# A minibinder against a bacterial acyl-CoA thioesterase

The target is a bacterial acyl-CoA thioesterase, an enzyme that hydrolyzes acyl-CoA thioesters. Its site consists of an exposed β-strand edge and the helix beside it, and the first strand of the 66-residue binder pairs with that edge.

Target sequence: MTELMLPNDANTLGNVLGGKVLHLVDIAAALAAHRHCRRQVVTASMDRVDFHHPVKIGQVMTLRASVNFVSRTSMEVGVKVLAENLMTGETRHTASAYATFVALDDLGHPTPVPPLEPVTDDDRRRMEEGQARRELRMAEIRRKKDRQSGSGRTESAR

Starting binder: RRRLEIVLLARFFRDGNGKLKVKLIAAAFDKDDDDDDITIEDVINNAEFIFYSDVDDFDFDDLPRR

This is the structural model for those sequences.
């Protein structure tokens, strides 16, 4: 992918629009998912995007991304965005997000991903929280399908 | 596999025509799993894996949308 120019780039106060920051978040997250599974990945959802502070033109952003939790063919990636305040030298946590990716085989079908091995207590916490987020997503998807169709679509494998 | 962290450094700037652009300054990953570094070109080339799907369109069979 090439770097894209977006039509609305910053407001009059020099704040970068959230969509432009989100594009970088998605790139960082996809790299983390790809490194875990060594497969082509596709974004299935972008969950819980929280912007705590604006990002301004000229600030240096650090995006930290890692896989928190895996299921059979999917991975949840957490991304933390930090920005340096040039007036004070402070680094602030400006945004966070969770994204779900699906690994694809050479034919474009979902394929199993390697298991994630937790090493630290923080790793185990990330896995537990990621599993909880997935369960909420799956429950909402089932509820929505039940309302819209009334069909007997069954719960997907976990 | 162990948790692998990817770190990107980036900055938004305006070019000489006033258009907003982004500069990827550096890319790196946790060396616990591999010792390879990620280059800026690796980031750009691998970004083709990225697209959004509407959550409402997502199928539980994990079938991708392209």
């Amino acid at each position: 992918m090439t770097e894209l120019m977006l039509p609305n780039d910053a407001n009059t106060l020099g704040n970068v629009l959230g969509g432009k920051v989100l594009h970088l978040v998605d790139i960082a997250a996809a790299l983390a998912a790809h490194r875990h599974c060594r497969r082509q990945v596709v974004t299935a959802s972008m969950d819980r995007v929280d912007f705590h502070h604006p990002v301004k033109i000229g600030q240096v952003m650090t995006l930290r991304a890692s896989v928190n939790f895996v299921s059979r063919t999917s991975m949840e990636v957490g991304v933390k965005v930090l920005a340096e305040n040039l007036m004070t030298g402070e680094t602030r946590h400006t945004a966070s997000a969770y994204a779900t990716f699906v690994a694809l085989d050479d034919l474009g079908h979902p394929t199993p991903v390697p298991p994630l091995e937790p090493v630290t207590d923080d790793d185990r916490r990330r896995m537990e929280e990621g599993q909880a987020r997935r369960e909420l997503r799956m429950a909402e998807i089932r509820r929505k399908k039940d309302r819209q169709s009334g069909s007997g679509r069954t719960e997907s494998a976990r | 596999r162990r948790r692998l962290e990817i770190v990107l450094l980036a900055r938004f700037f305006r070019d000489g025509n006033g258009k907003l652009k982004v500069k990827l300054i550096a890319a790196a990953f946790d060396k616990d799993d591999d010792d390879d570094d990620i280059t800026i070109e690796d980031v750009i080339n691998n970004a083709e894996f990225i697209f959004y799907s509407d959550v409402d369109d997502f199928d539980f069979d994990d079938l991708p949308r392209r």

None of these binders has been made or tested, so all structures and binding effects are predictions. Each design mutates the template, meaning the best binder so far, and is compared with it.

## The periphery of the site

For binding to the target, glutamate in place of Phe60, in the binder's C-terminal loop, is predicted to be neutral. The pose shifts and packing against target Ile141 disappears, so that contact seems dispensable. The template keeps Phe60.

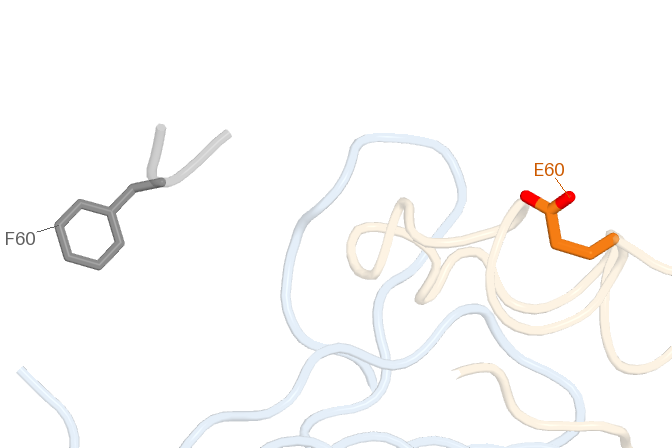
Glutamate in place of Phe60, with the old binder overlaid on the new pose: old side chain gray, new one orange, and no target residue (blue elsewhere) near enough to draw. Only one of the repeated predictions is pictured each time, with dashes for its possible hydrogen bonds; the text counts only contacts that most of the models share.

Glutamate in place of Lys19, on the second strand, brings no departure from the template's predicted affinity. Lysine rests against target Met5, while glutamate finds no steady partner in a shifted pose. The charge here appears to matter little, and Lys19 stays.

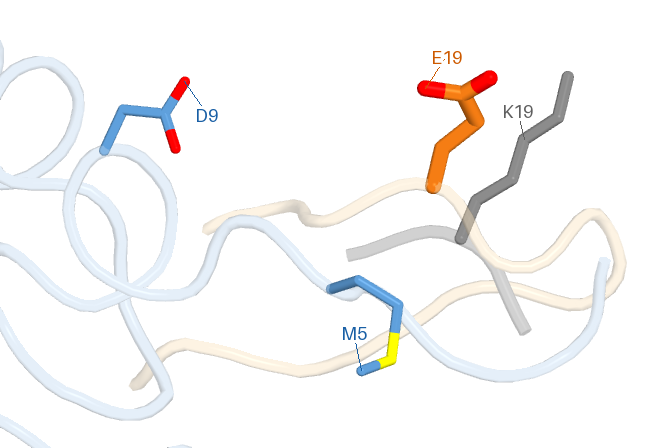
Glutamate in place of Lys19, with target Met5 and Asp9.

Phenylalanine in place of Arg1, at the N-terminus, is neutral for modelled binding. The pose moves, and the residue keeps its packing on target Pro114 and its backbone hydrogen bonds to Pro115 and Glu117. It loses its contacts with target His36 but also removes a positive charge near Arg38, effects that may cancel. The template is unchanged.

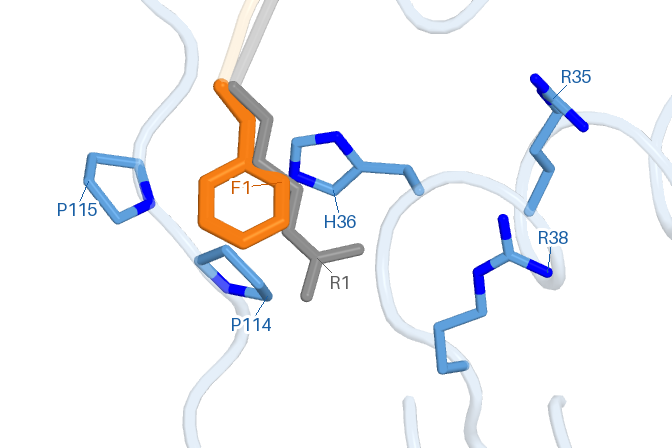
Phenylalanine in place of Arg1, with target His36, Arg38 and Pro114.

## The strand pair and its surroundings

Valine in place of Arg11, on the first strand, pushes predicted binding upward. Arginine packs on target Gly58, and valine adds Val60. As the pose shifts, binder Leu9 gains target Thr62 and binder Ala10 and Leu24 reach target Leu24, though some other contacts lapse. A nonpolar, strand-favoring residue plausibly suits this spot better than a long charged one. This design becomes the template.

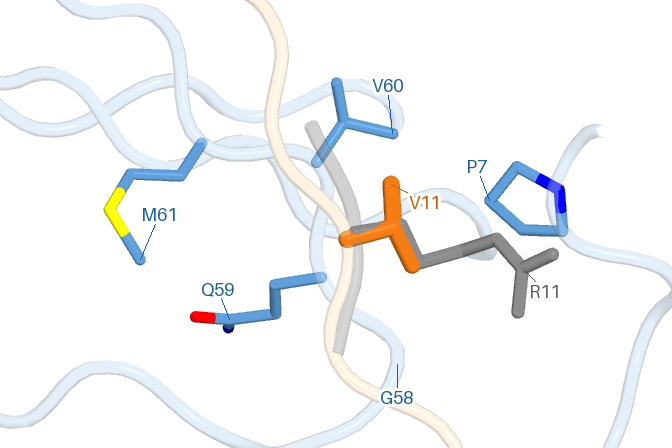
Valine in place of Arg11, with target Gly58, Gln59 and Val60.

With asparagine in place of Leu8 and glutamine in place of Leu9 on the first strand, plus methionine in place of Ile44 in the helix, computed binding is weaker than the template's. Asn8 still pairs with target Leu63 but loses Ala28, while Gln9 gains a hydrogen bond to target Thr62 and packing on Val60. Position 44 has no steady contact either way. A polar amide in the nonpolar space at position 8 is a likely cost, although it is not tested alone. All three are dropped.

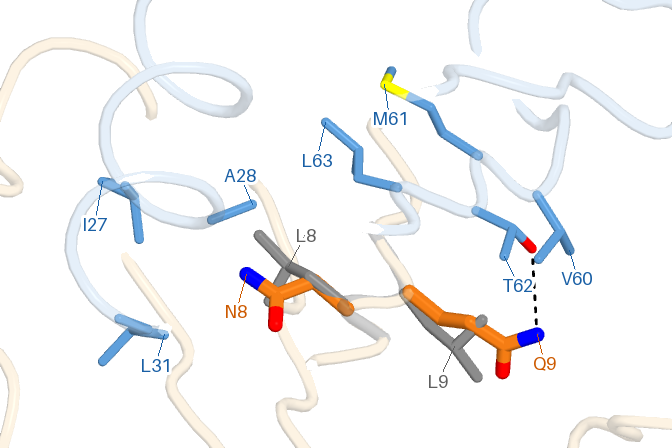
Asparagine in place of Leu8 and glutamine in place of Leu9, with target Ala28, Thr62 and Leu63.

For binding, valine in place of Ile40, in the binder's helix, is expected to be neutral. Isoleucine packs on target Val60, which the shorter valine only grazes. That contact seems to add little, and the template retains Ile40.

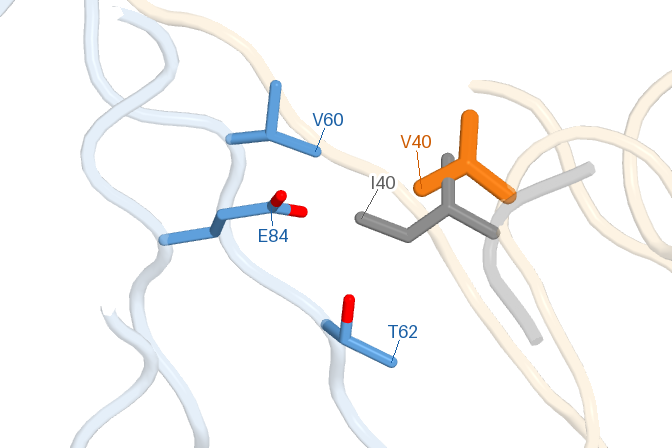
Valine in place of Ile40, with target Val60, Thr62 and Glu84.

Valine in place of Leu9 on the first strand, leucine in place of Ile38 in a loop and asparagine in place of the terminal Arg66 leave predicted affinity level with the template's. Position 9 loosens its packing on target Thr62, position 38 still just brushes Arg64, and position 66 gives up faint contacts with Asp26 and Ala30. These modest changes are not carried forward.

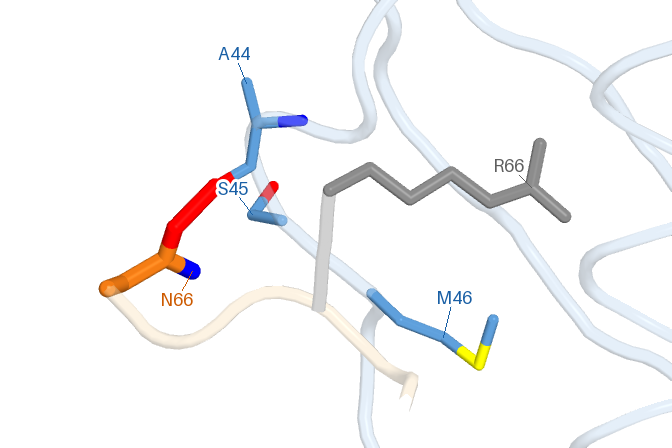
Asparagine in place of Arg66, with the old binder overlaid on the new pose and target Ala44, Ser45 and Met46.

Phenylalanine in place of Val11 is neutral for predicted binding. The ring only skims target Gln59 and Val60, and binder Phe12 loses target Met61, while the backbone of binder Val55 gains a hydrogen bond to target Lys20. The position apparently tolerates nonpolar bulk without profiting from it, and Val11 stays.

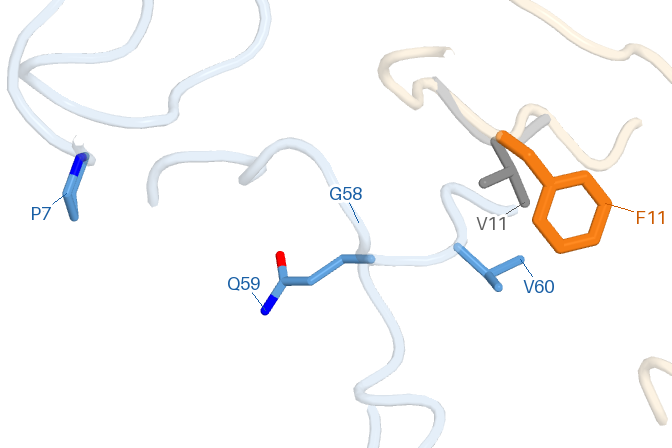
Phenylalanine in place of Val11, with target Gln59 and Val60.

## The target helix and flanking loops

Valine in place of Phe58, in the C-terminal loop, moves modelled binding upward. Phenylalanine packs on target His23, whereas valine hydrogen-bonds to it through the backbone and packs on Ile27. The smaller side chain may let the loop settle closer to the target helix. Binder Ala10 also trades target Leu24 for Met61. This is the new template.

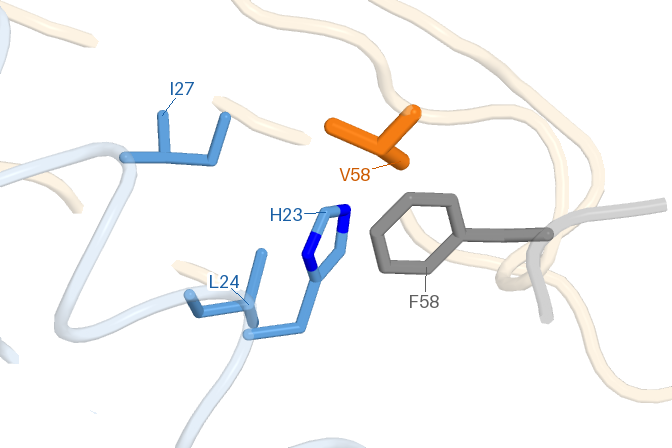
Valine in place of Phe58, with the old binder overlaid on the new pose and target His23, Leu24 and Ile27.

With methionine in place of Arg1, threonine in place of Val11 and isoleucine in place of Phe60, predicted binding is weaker than the template's. Met1 loses the hydrogen bond to target His36. Thr11 exchanges packing on target Leu4, Leu6 and Val60 for a hydrogen bond to the Gln59 backbone. Phe60 by now lies on target Ala30, Leu31 and His34, and isoleucine holds none of these in the shifted pose. Either loss of nonpolar packing could be responsible, and the set is discarded.

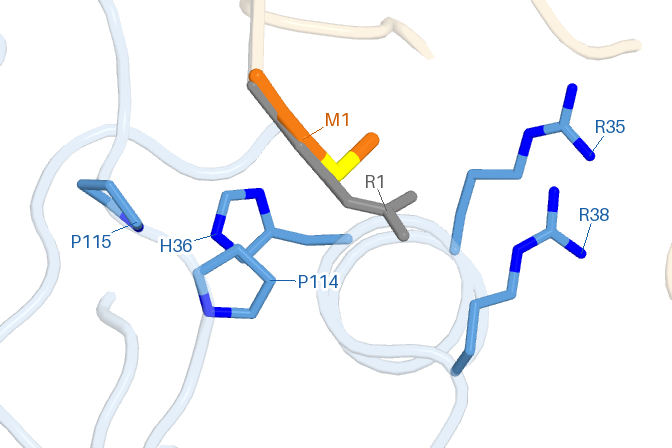
Methionine in place of Arg1, with target His36, Arg38 and Pro114.

Alanine in place of Arg2 near the N-terminus, leucine in place of Val7 on the first strand and tyrosine in place of Leu20 on the second are together predicted to be highly detrimental. Position 2 loses target Val119 and position 20 loses Ile57, while position 7 still packs on Arg64. Binder Lys31 also approaches the like-charged target Arg126. The blame cannot be assigned to one mutation, and none is kept.

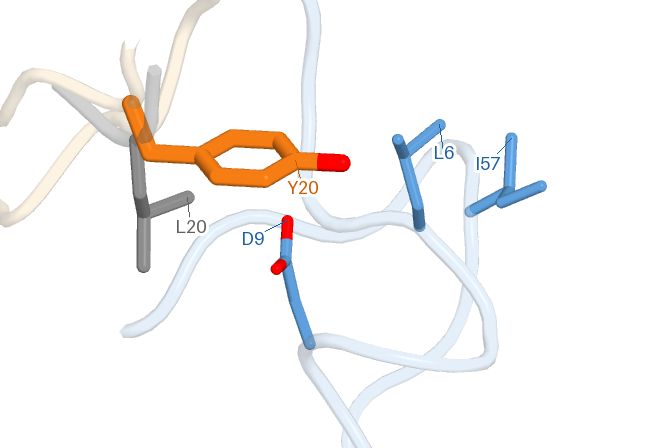
Tyrosine in place of Leu20, with target Leu6, Asp9 and Ile57.

Leucine in place of Asp62, in the C-terminal loop, brings a decline from the template's computed affinity. Neither residue touches the target steadily, so direct contacts do not explain this. The effect may be indirect, as binder Ala10, Val11 and Phe13 lose packing on target Met61, Leu6 and Pro7, respectively. Asp62 stays.

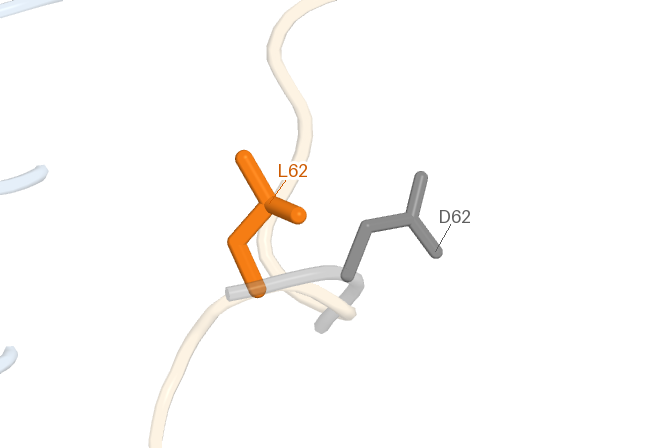
Leucine in place of Asp62, with no target residue near enough to draw.

## The first strand and the C-terminal loop

Methionine in place of Arg1, with phenylalanine in place of Val7 and tyrosine in place of Arg14 on the first strand, is favorable for predicted binding. Tyr14 packs on target Ile57, which arginine hardly reaches, and Phe7 takes over the packing on target Arg64. Met1 sheds the charge near target Arg38 along with nearly all of arginine's contacts. The rings may cover their partners better, but the gain belongs to the set, which enters the template.

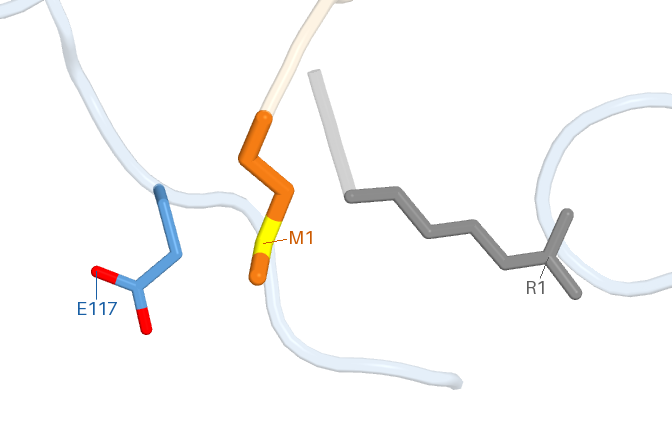
Methionine in place of Arg1, with the old binder overlaid on the new pose and target Glu117.

Tryptophan in place of Phe49 on the third strand, with tyrosine in place of Val55 and glutamate in place of Arg66 in the C-terminal loop, pushes expected binding downward. Position 49 loses target Leu31, position 66 loses its backbone hydrogen bond to target Arg38, and position 55 still packs on Lys20. Either loss could contribute, and the template stands.

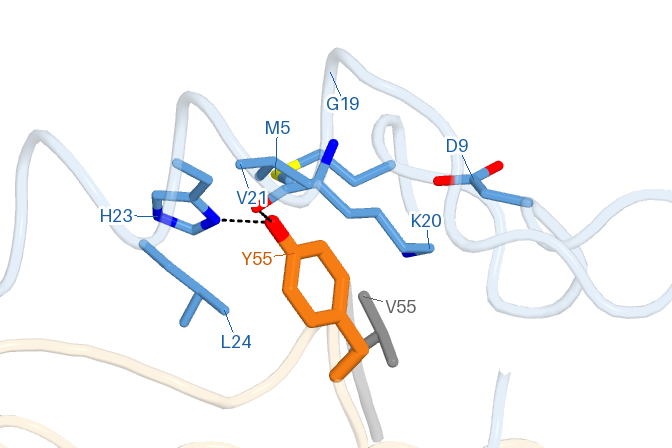
Tyrosine in place of Val55, with target Lys20 and His23.

With isoleucine in place of Leu4, at the start of the first strand, modelled binding is far weaker than the template's. Both isomers pack on target Arg35, so the local contact does not explain the drop. Branching nearer the backbone may disturb the fit, since binder Ala10, Arg65 and Arg66 lose target Met61, His34 and Arg38, respectively. Leu4 stays.

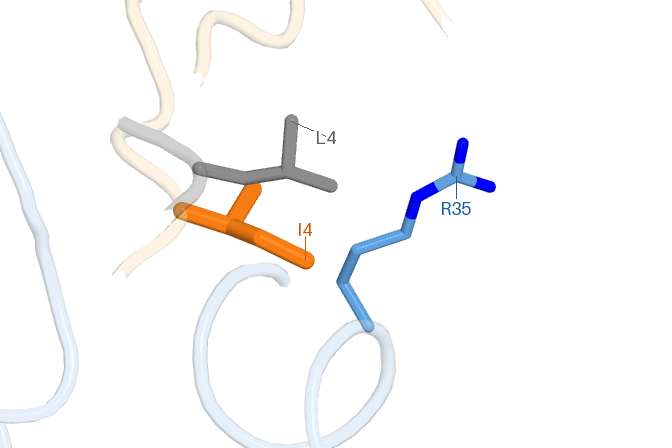
Isoleucine in place of Leu4, with target Arg35.

For binding, leucine in place of Pro64, in the C-terminal loop, is predicted to be strongly detrimental. Proline has no steady contact and leucine gains target His34, but binder Phe60 and Arg65 lose that same histidine, and Arg66 loses target Arg38. Proline's rigidity may be what positions its neighbors, and it is retained.

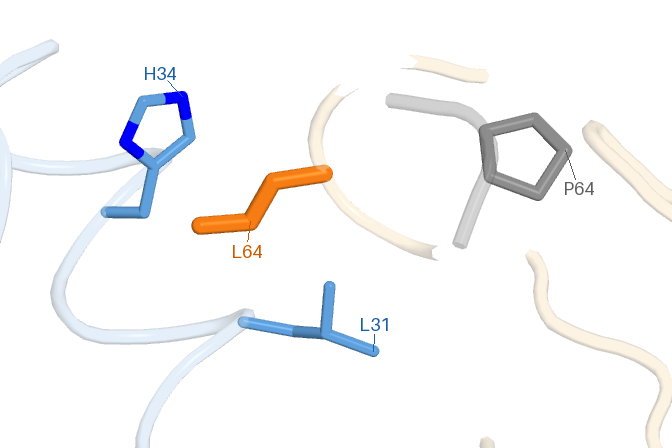
Leucine in place of Pro64, with the old binder overlaid on the new pose and target Leu31 and His34.

## The whole interface

The best design carries Met1, Phe7, Val11, Tyr14 and Val58. It is predicted to bind far better than the starting binder, with a confidently modelled interface.

Final binder: MRRLEIFLLAVFFYDGNGKLKVKLIAAAFDKDDDDDDITIEDVINNAEFIFYSDVDDVDFDDLPRR

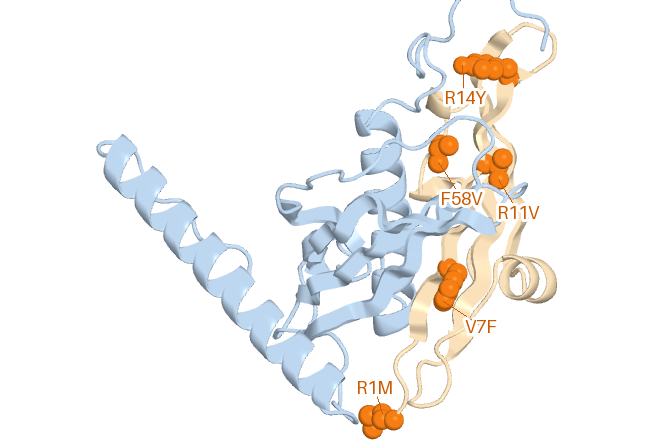
The final complex, with the target pale blue, the binder pale orange and side chains that differ from the start as orange spheres.

The predictions favor a strand whose positions 6, 8, 10 and 12 pair with target Ala65, Leu63, Met61 and Gly58, with nonpolar side chains facing the target's helix and strand. They favor leucine at 4 against target Arg35 and a nonpolar residue at 11 over Val60, where valine suffices. Aromatics at 7 and 14 suit target Arg64 and Ile57, though the evidence comes only from a combination with Met1.

Along the target helix, the models prefer valine to phenylalanine at binder position 58, with Phe49 and Phe60 covering target Leu31. They argue against isoleucine at 4 and leucine at 62 or 64, even though Asp62 and Pro64 make no steady target contact. Less certainly, they disfavor polar residues at 8 and 11, where new hydrogen bonds on the strand accompany lost packing and weaker predicted binding.